# Reading a nanobody's interface with LuxU

We begin with a nanobody resting against the helices of the phosphorelay protein LuxU, touching them with all three CDR loops and part of its framework.

The target sequence is: MKFMNRDKLEQLTREIGQDNIPTLLGIFTGELVTYQTQLSKGDLAEKMTYMKEICHALKSSAASFGAESLCEFAIDIDAQVKGGKLQEDQSKVDRMLENLSETHTCYLEFLESIK

The starting nanobody is: QVQLQESGGGLVQAGGSLRLSCAASGFTSEDYWDGWYRQAPGKEREFVAWIAPLGVPLYADSVKGRFTISRDNAKNTVYLQMNSLKPEDTAVYYCARLLLSVGLIQLYWGQGTQVTVSS

In silico complex, binder last:
Amino acid sequence: MKFMNRDKLEQLTREIGQDNIPTLLGIFTGELVTYQTQLSKGDLAEKMTYMKEICHALKSSAASFGAESLCEFAIDIDAQVKGGKLQEDQSKVDRMLENLSETHTCYLEFLESIK
Amino acid sequence: QVQLQESGGGLVQAGGSLRLSCAASGFTSEDYWDGWYRQAPGKEREFVAWIAPLGVPLYADSVKGRFTISRDNAKNTVYLQMNSLKPEDTAVYYCARLLLSVGLIQLYWGQGTQVTVSS
Repeated sequence: MKFMNRDKLEQLTREIGQDNIPTLLGIFTGELVTYQTQLSKGDLAEKMTYMKEICHALKSSAASFGAESLCEFAIDIDAQVKGGKLQEDQSKVDRMLENLSETHTCYLEFLESIK
Repeated sequence: QVQLQESGGGLVQAGGSLRLSCAASGFTSEDYWDGWYRQAPGKEREFVAWIAPLGVPLYADSVKGRFTISRDNAKNTVYLQMNSLKPEDTAVYYCARLLLSVGLIQLYWGQGTQVTVSS
């Protein structure tokens, strides 16, 4: 799965207009930083609660921006929550933090390249 | 049957304040990105502010510190508090709502409300 799918970004650009894309990418990258910062705080139970919230929110936005790796992780976590199967697991938190960081780097570099 | 309706525009003297409202109707209970754009005569429509589903705002540099975007989910209404208004803020202000869903991207616009700032 890609951290950034260019075809999805082109689709988004067609839907919202080229002039709006840098603004939305600014918001998306800002949310990724916010998620990383907040997910790094608290005990494991608090981190798991926050991860659940951001995974639910990310299913739509990550898919639309073409962040496939992050989207797939978010879908998997959200499904486990809905199935009552999500247990406290520091390794899942760590993988989410890595995915957030990698995704953020890709989108920030792209945003800088288009001004 | 979805609709965005702006209100709160008008004439105000420089240094004054206005609060714009955008009432959304007919939308589902999904999480939306909401925002404001503006268009002055003879100019392109420009970004003013967005608020993400989890409440993170973003502002154009020209309005930072003067404008505040907020959302009342219970009323399905987005606000733009505009303080320290300048003649350069004169424009038609448009509310926008973006739905990002798996396989579906929809951007909706309101009809606009005029803001005129006299010197």

Residues are numbered sequentially along each chain, not by an antibody scheme. The binder's W33, W50, L58 and L98 gather around a largely nonpolar patch formed by target T23, L24 and I27. Binder L54 reaches target Y35 and A57, while CDR3 stretches from target S60 and F65 over to L12, E15 and I16.

Every structure and binding effect here is computed, not measured in a laboratory. We compare each variant with the current lead, the best design up to that point, and mutations are always in the binder.

## L to P at position 98, L to I at position 100

We first change two CDR3 leucines. L98 touches target L24, while L100 lies against target S61, S64 and F65 and hydrogen-bonds through its backbone to S60. This pair, compared with the starting design, is predicted to reduce affinity, so we leave it behind. No reliable pose emerges. Proline and isoleucine both restrict the backbone, so either might distort the loop.

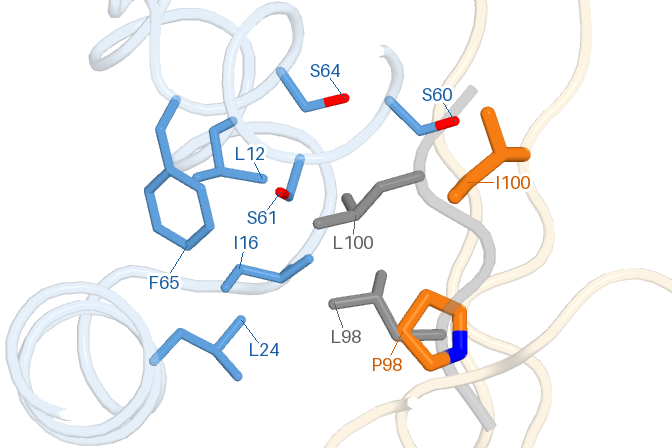
Mutations at 98 and 100 are overlaid on the earlier pose near target L24, S61 and F65, with old side chains gray, new ones orange and target residues blue. Dashes in these pictures mark polar contacts in a single prediction; a bond that most other predictions lack is treated as absent in the text.

## W to Y at position 33

In CDR1, W33 lies against target L24, I27, E31 and F65. Tyrosine here renders the binder far more potent in predicted binding, and this variant becomes the current lead. Y33 keeps I27 and E31 and adds a hydrogen bond to E31, while binder A52 and V56 gain contacts nearby. A smaller ring tipped with a hydroxyl probably suits this boundary between nonpolar and acidic surface.

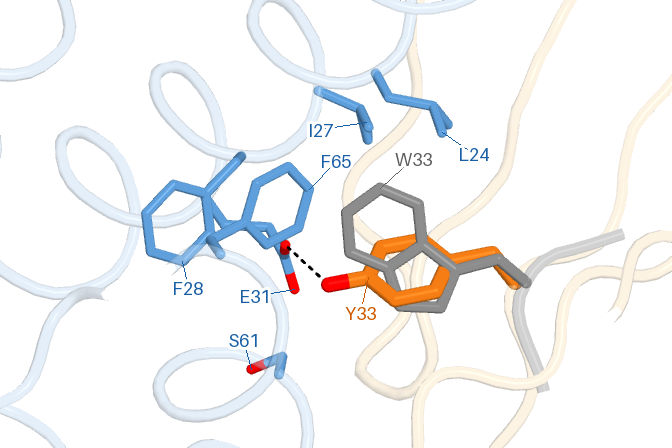
W to Y at position 33 is shown with target L24, I27, E31 and F65.

## Y to V at position 33

Now valine replaces that tyrosine, which touches target I27 and bonds to E31. The binder with valine is expected to bind far less avidly than the current lead, so Y33 stays. The complex cannot be placed with confidence, but valine is presumably too short to fill the space, and it has no hydroxyl for E31.

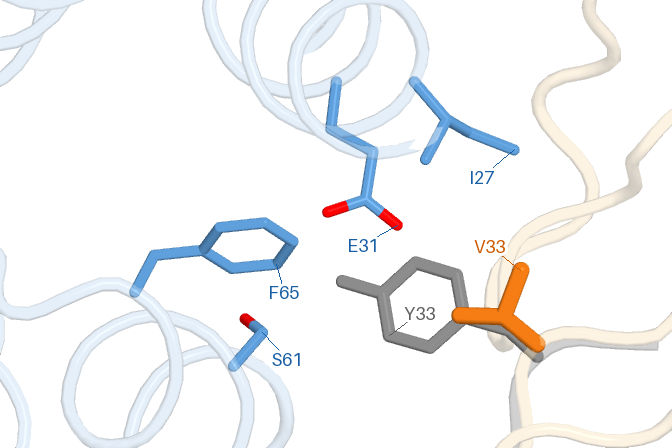
Y to V at position 33 appears beside target I27, E31, S61 and F65.

## L to R at position 58

In CDR2, L58 rests on target G26 and I27. For the arginine variant, predicted affinity declines sharply, and we keep leucine. R58 reaches the backbone of target G30 with a hydrogen bond, but the pose shifts, and binder F47 and A52 lose contacts. The new bond apparently cannot repay the loss of a snug nonpolar fit.

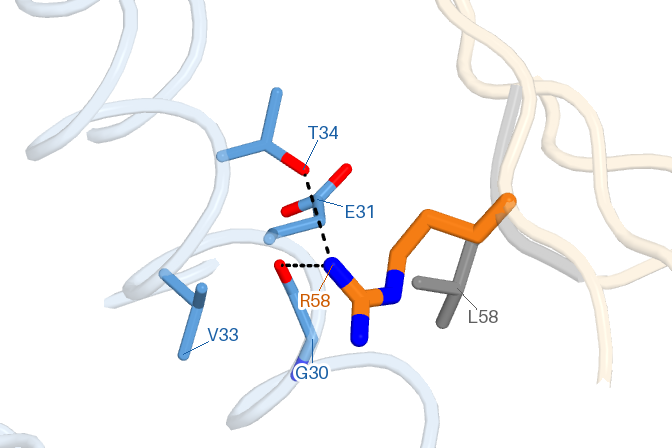
L to R at position 58 is shown near target G30 and T34, with the old binder overlaid on the new pose.

## Y to H at position 33, L to T at position 100

Here we replace both Y33, which meets target I27 and E31, and L100, which covers target S64 and F65. Compared with the current lead, the pair is predicted to reduce affinity greatly and is dropped. In a shifted pose, H33 still bonds to E31 but leaves I27, and T100 only grazes target S60 and S61. Lost nonpolar contact at either position could be responsible.

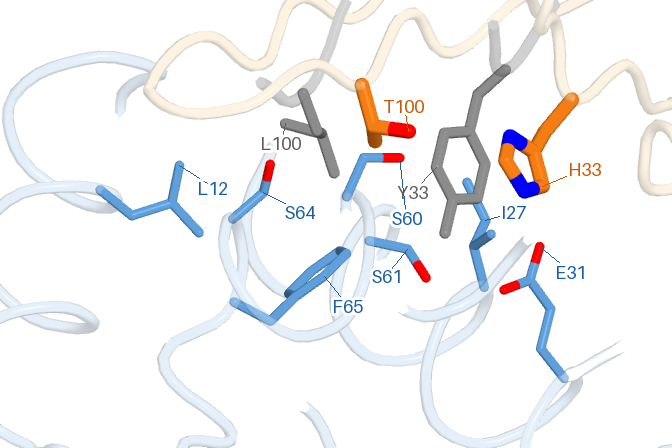
The mutations at 33 and 100 are drawn with target I27, E31, S64 and F65.

## Y to K at position 33, L to N at position 54

This variant swaps Y33, on target I27 and E31, together with L54, which nestles among target Y35, E53, I54 and A57. The predicted affinity trails that of the current lead by a wide margin, so neither mutation is kept. There is no trustworthy pose to inspect. Lysine could in principle pair with E31, but giving up both a ring and a leucine may cost too much packing.

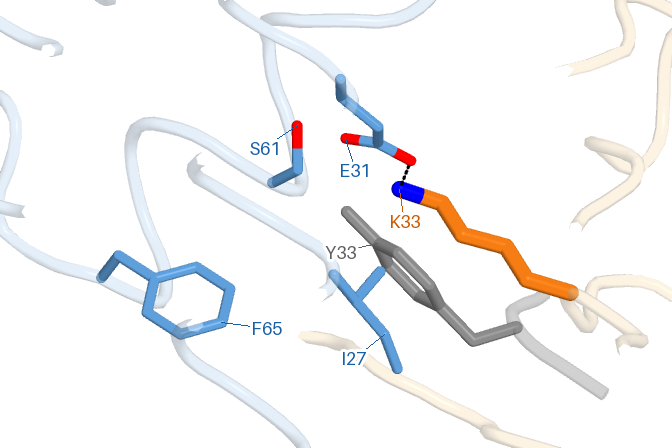
Y to K at position 33 is shown among target I27, E31, S61 and F65.

## L to P at position 104, I to G at position 105

Back in CDR3, L104 has no consistent partner, while I105 touches target L12 and E15. Together, proline and glycine render the binder more potent in predicted binding, and both enter the current lead. P104 now meets E15, and G105 only brushes the target. Binder Y33 gains target F65, binder L107 gains target I16, and binder L100 trades target S64 and F65 for S61. The loop may settle into a better shape, though we cannot credit either mutation alone.

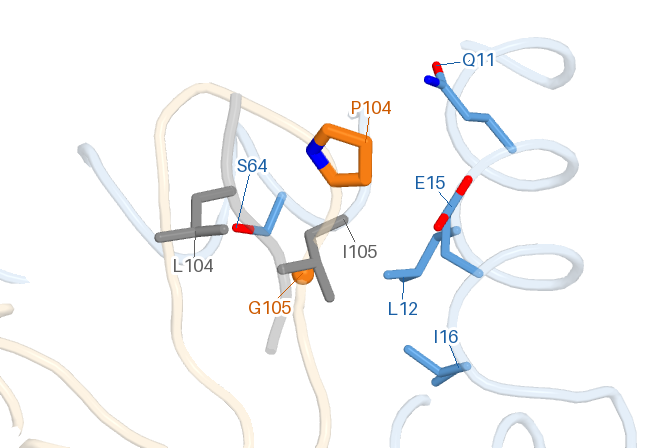
The mutations at 104 and 105 appear with target L12, E15 and I16.

## D to Q at position 31, L to Y at position 54

Binder D31 touches target S60, and binder L54 sits among target Y35, E53, I54 and A57. With both mutations, the binder is expected to bind about as avidly as the current lead, which stays. Q31 keeps S60, while Y54 touches E53 and A57 and bonds to the E53 backbone. CDR3 also gains backbone hydrogen bonds, so gains and losses may roughly cancel.

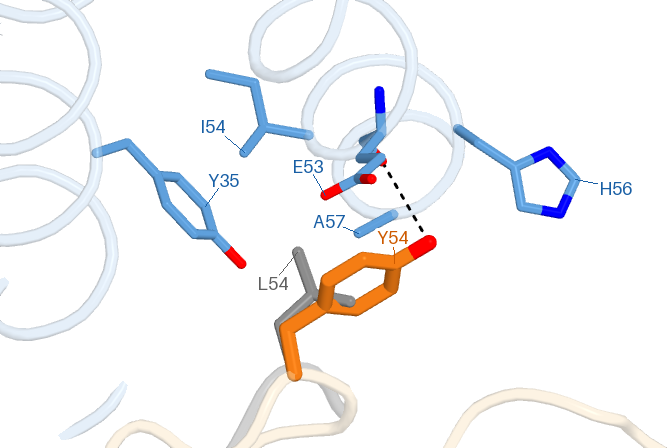
L to Y at position 54 is drawn with target Y35, E53, I54 and A57.

## L to Q at position 58

We return to L58, on target G26 and I27. For the glutamine variant, computed affinity declines steeply, so leucine remains. Q58 touches only I27, and binder W50 loses its hold on target T23. A polar amide seems poorly suited to this patch and may unsettle its neighbours.

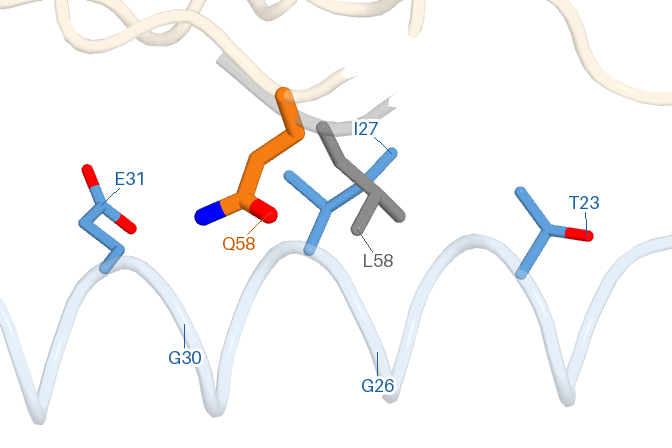
L to Q at position 58 is shown beside target T23, G26 and I27.

## W to Y at position 50

Binder W50 spans target T23, L24 and I27 and hydrogen-bonds to T23. Tyrosine here is predicted to reduce affinity greatly relative to the current lead, and we keep tryptophan. Y50 touches the same residues, but the bond to T23 disappears, and binder Y37 switches its own bond from T23 to target N20. The indole probably supplies both breadth and a well-placed donor.

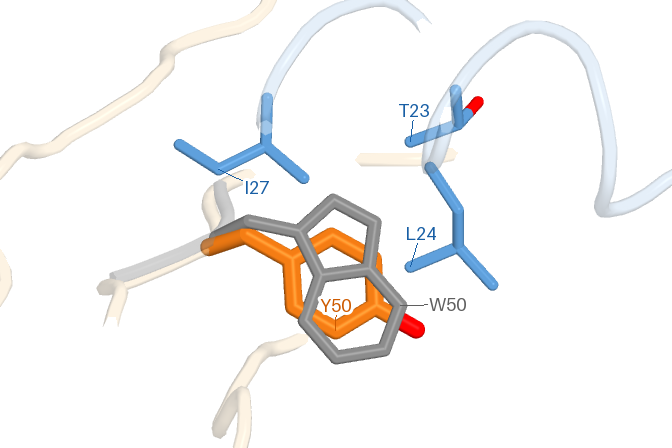
W to Y at position 50 appears against target T23, L24 and I27.

## Y to W at position 33, L to I at position 100

At this point Y33 contacts target I27, E31, S61 and F65, and L100 contacts target S60 and S61. The modelled affinity with tryptophan and isoleucine falls far short of the current lead's, and the pair is discarded. No dependable pose explains why. Tryptophan fared worse than tyrosine earlier, making it a suspect, but isoleucine may contribute too.

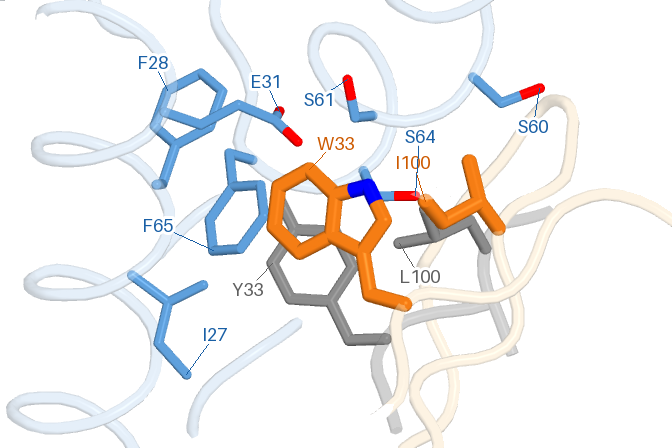
The mutations at 33 and 100 are shown with target I27, E31, S61 and F65.

## P to R at position 104

Binder P104 leans on target E15. Arginine renders the binder neither clearly more nor less potent in the prediction, so proline stays. R104 also touches E15, and its backbone bonds to target S64. The position seems tolerant, with no evident reward for putting a positive charge near that glutamate.

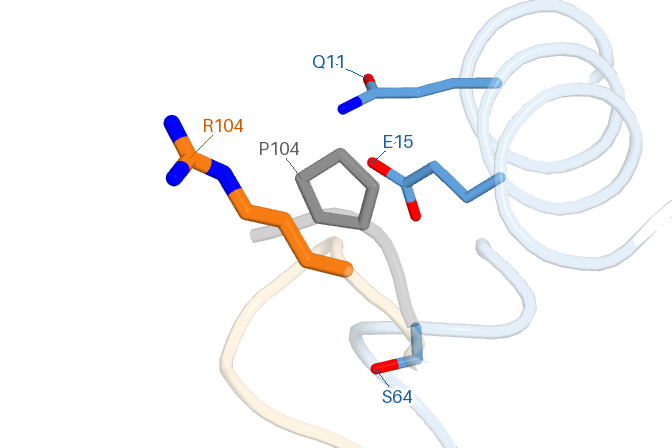
P to R at position 104 is drawn with target Q11, E15 and S64.

## D to N at position 31, A to G at position 52

Binder D31 meets target S60, and binder A52 meets target I27 and E31. With asparagine and glycine, the binder should, by prediction, bind about as avidly as the current lead, which we retain. Both new residues make only glancing contact, while binder Y33 gains target L24 and binder Y37 bonds to target N20. Such adjustments may offset the losses.

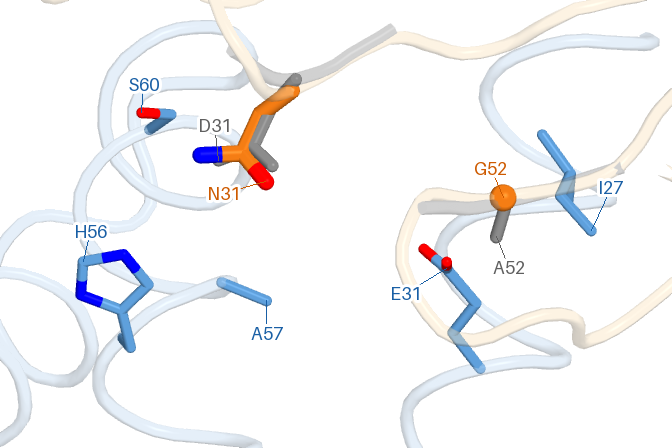
The mutations at 31 and 52 appear near target I27, E31, A57 and S60.

## G to S at position 105

Binder G105 only skims target L12, E15 and I16. For the serine variant, predicted affinity improves, making it the current lead. S105 hydrogen-bonds to E15, and binder V102 picks up target K8 and A63. Notice that the E15 bond comes from the binder's backbone. Serine may therefore help by steadying the loop, being less flexible than glycine but still small.

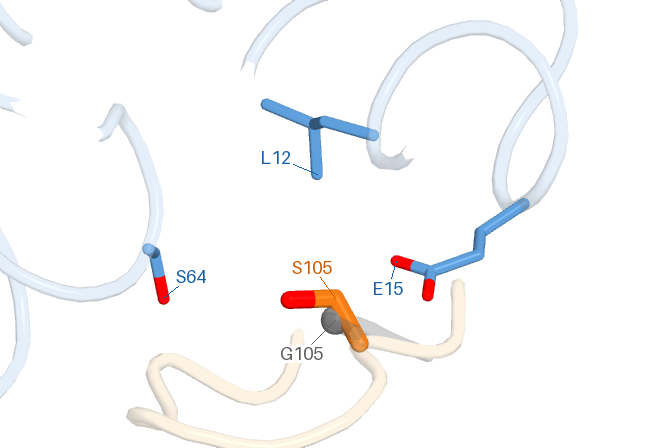
G to S at position 105 is shown with target L12, E15 and S64.

## L to H at position 58

Next, histidine replaces L58 over target G26 and I27. The predicted affinity trails that of the current lead, so we keep leucine. H58 touches the same residues, and the contacts elsewhere change little, leaving the result largely unexplained. A flat, polar ring may simply match this surface less well.

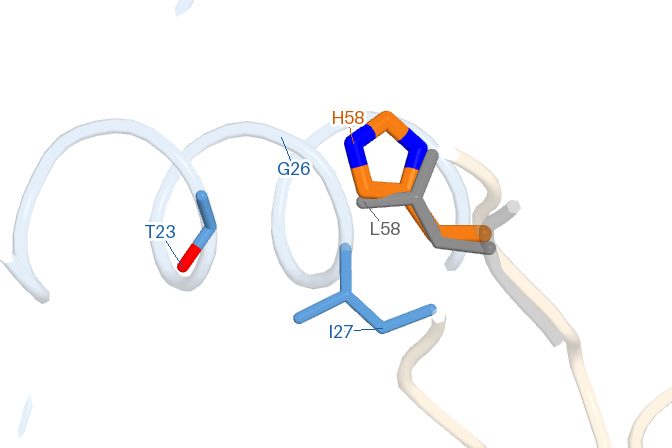
L to H at position 58 is drawn beside target T23, G26 and I27.

## D to N at position 31

Binder D31 now sits at the fringe of target A57 and S60. Asparagine alone is predicted to roughly preserve affinity, and the current lead stands. N31 settles against S60 and hydrogen-bonds to it. At an edge like this, the new bond may merely replace one made with water.

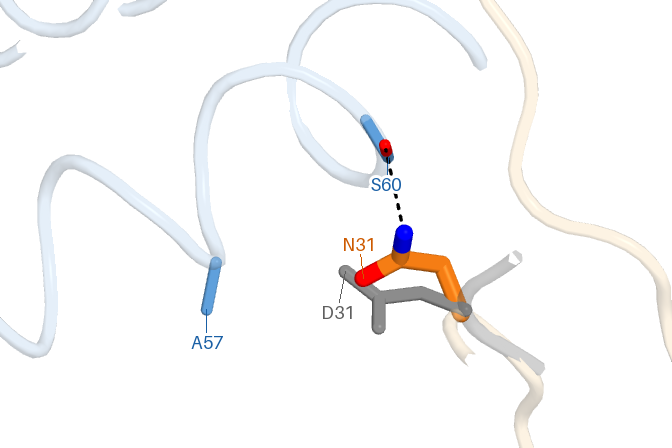
D to N at position 31 appears with target A57 and S60.

## G to Q at position 103, L to Q at position 107

The backbone of binder G103 bonds to target K8, and binder L107 covers target I16 and N20. With glutamine at both, the binder is expected to bind less avidly than the current lead, so neither is kept. Q103 bonds to target Q11 instead, and Q107 hardly reaches I16 and N20. Losing the K8 bond, the leucine's packing or both could explain the decline.

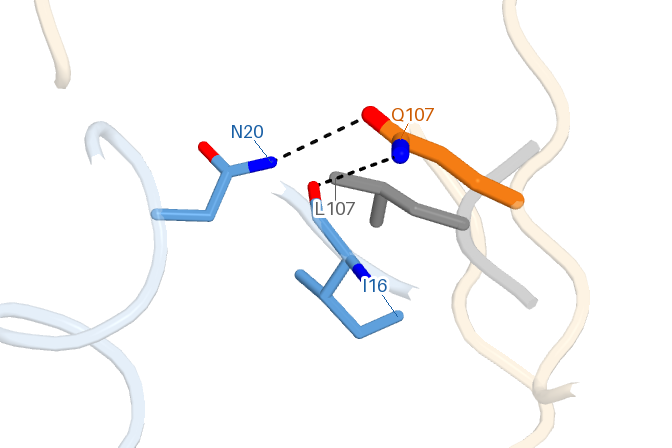
L to Q at position 107 is shown with target I16 and N20.

## What LuxU wants from a binder

The best design overall carries W to Y at position 33, L to P at position 104 and I to S at position 105. It is predicted to bind far better than the start, with a confidently modelled interface.

Its sequence is: QVQLQESGGGLVQAGGSLRLSCAASGFTSEDYYDGWYRQAPGKEREFVAWIAPLGVPLYADSVKGRFTISRDNAKNTVYLQMNSLKPEDTAVYYCARLLLSVGPSQLYWGQGTQVTVSS

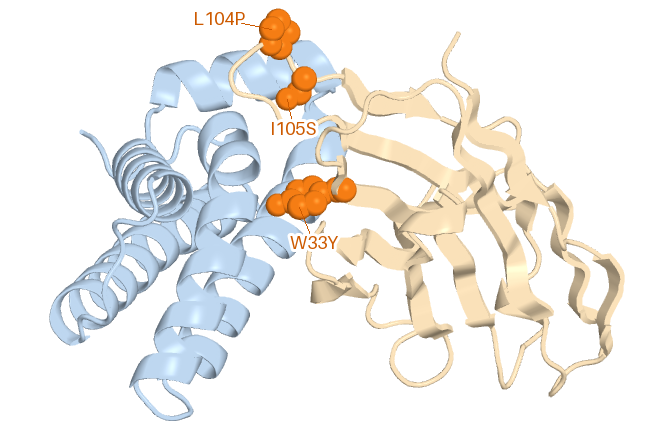
The whole complex shows the target in pale blue and the binder in pale orange, with side chains that differ from the start as orange spheres.

The predictions favor an aromatic and aliphatic core over target T23, L24 and I27, with hydrogen bonds at its borders. On the binder, that means tyrosine at 33 to reach target E31, tryptophan at 50 to bond with target T23, and leucine at 58 over target G26 and I27. In CDR3, they favor a small serine at 105, in a loop whose backbone engages target K8, E15 and S64.

Binder positions 31 and 104 appear tolerant, and glycine at 52 and tyrosine at 54 are each accepted within a pair. Leucines at 98, 100 and 107 look worth keeping, though they change only alongside other mutations. The predictions argue against polar or charged residues at 58, valine or tryptophan at 33, and tyrosine at 50. Above all, they discourage giving up nonpolar fit in the core for the sake of an extra hydrogen bond.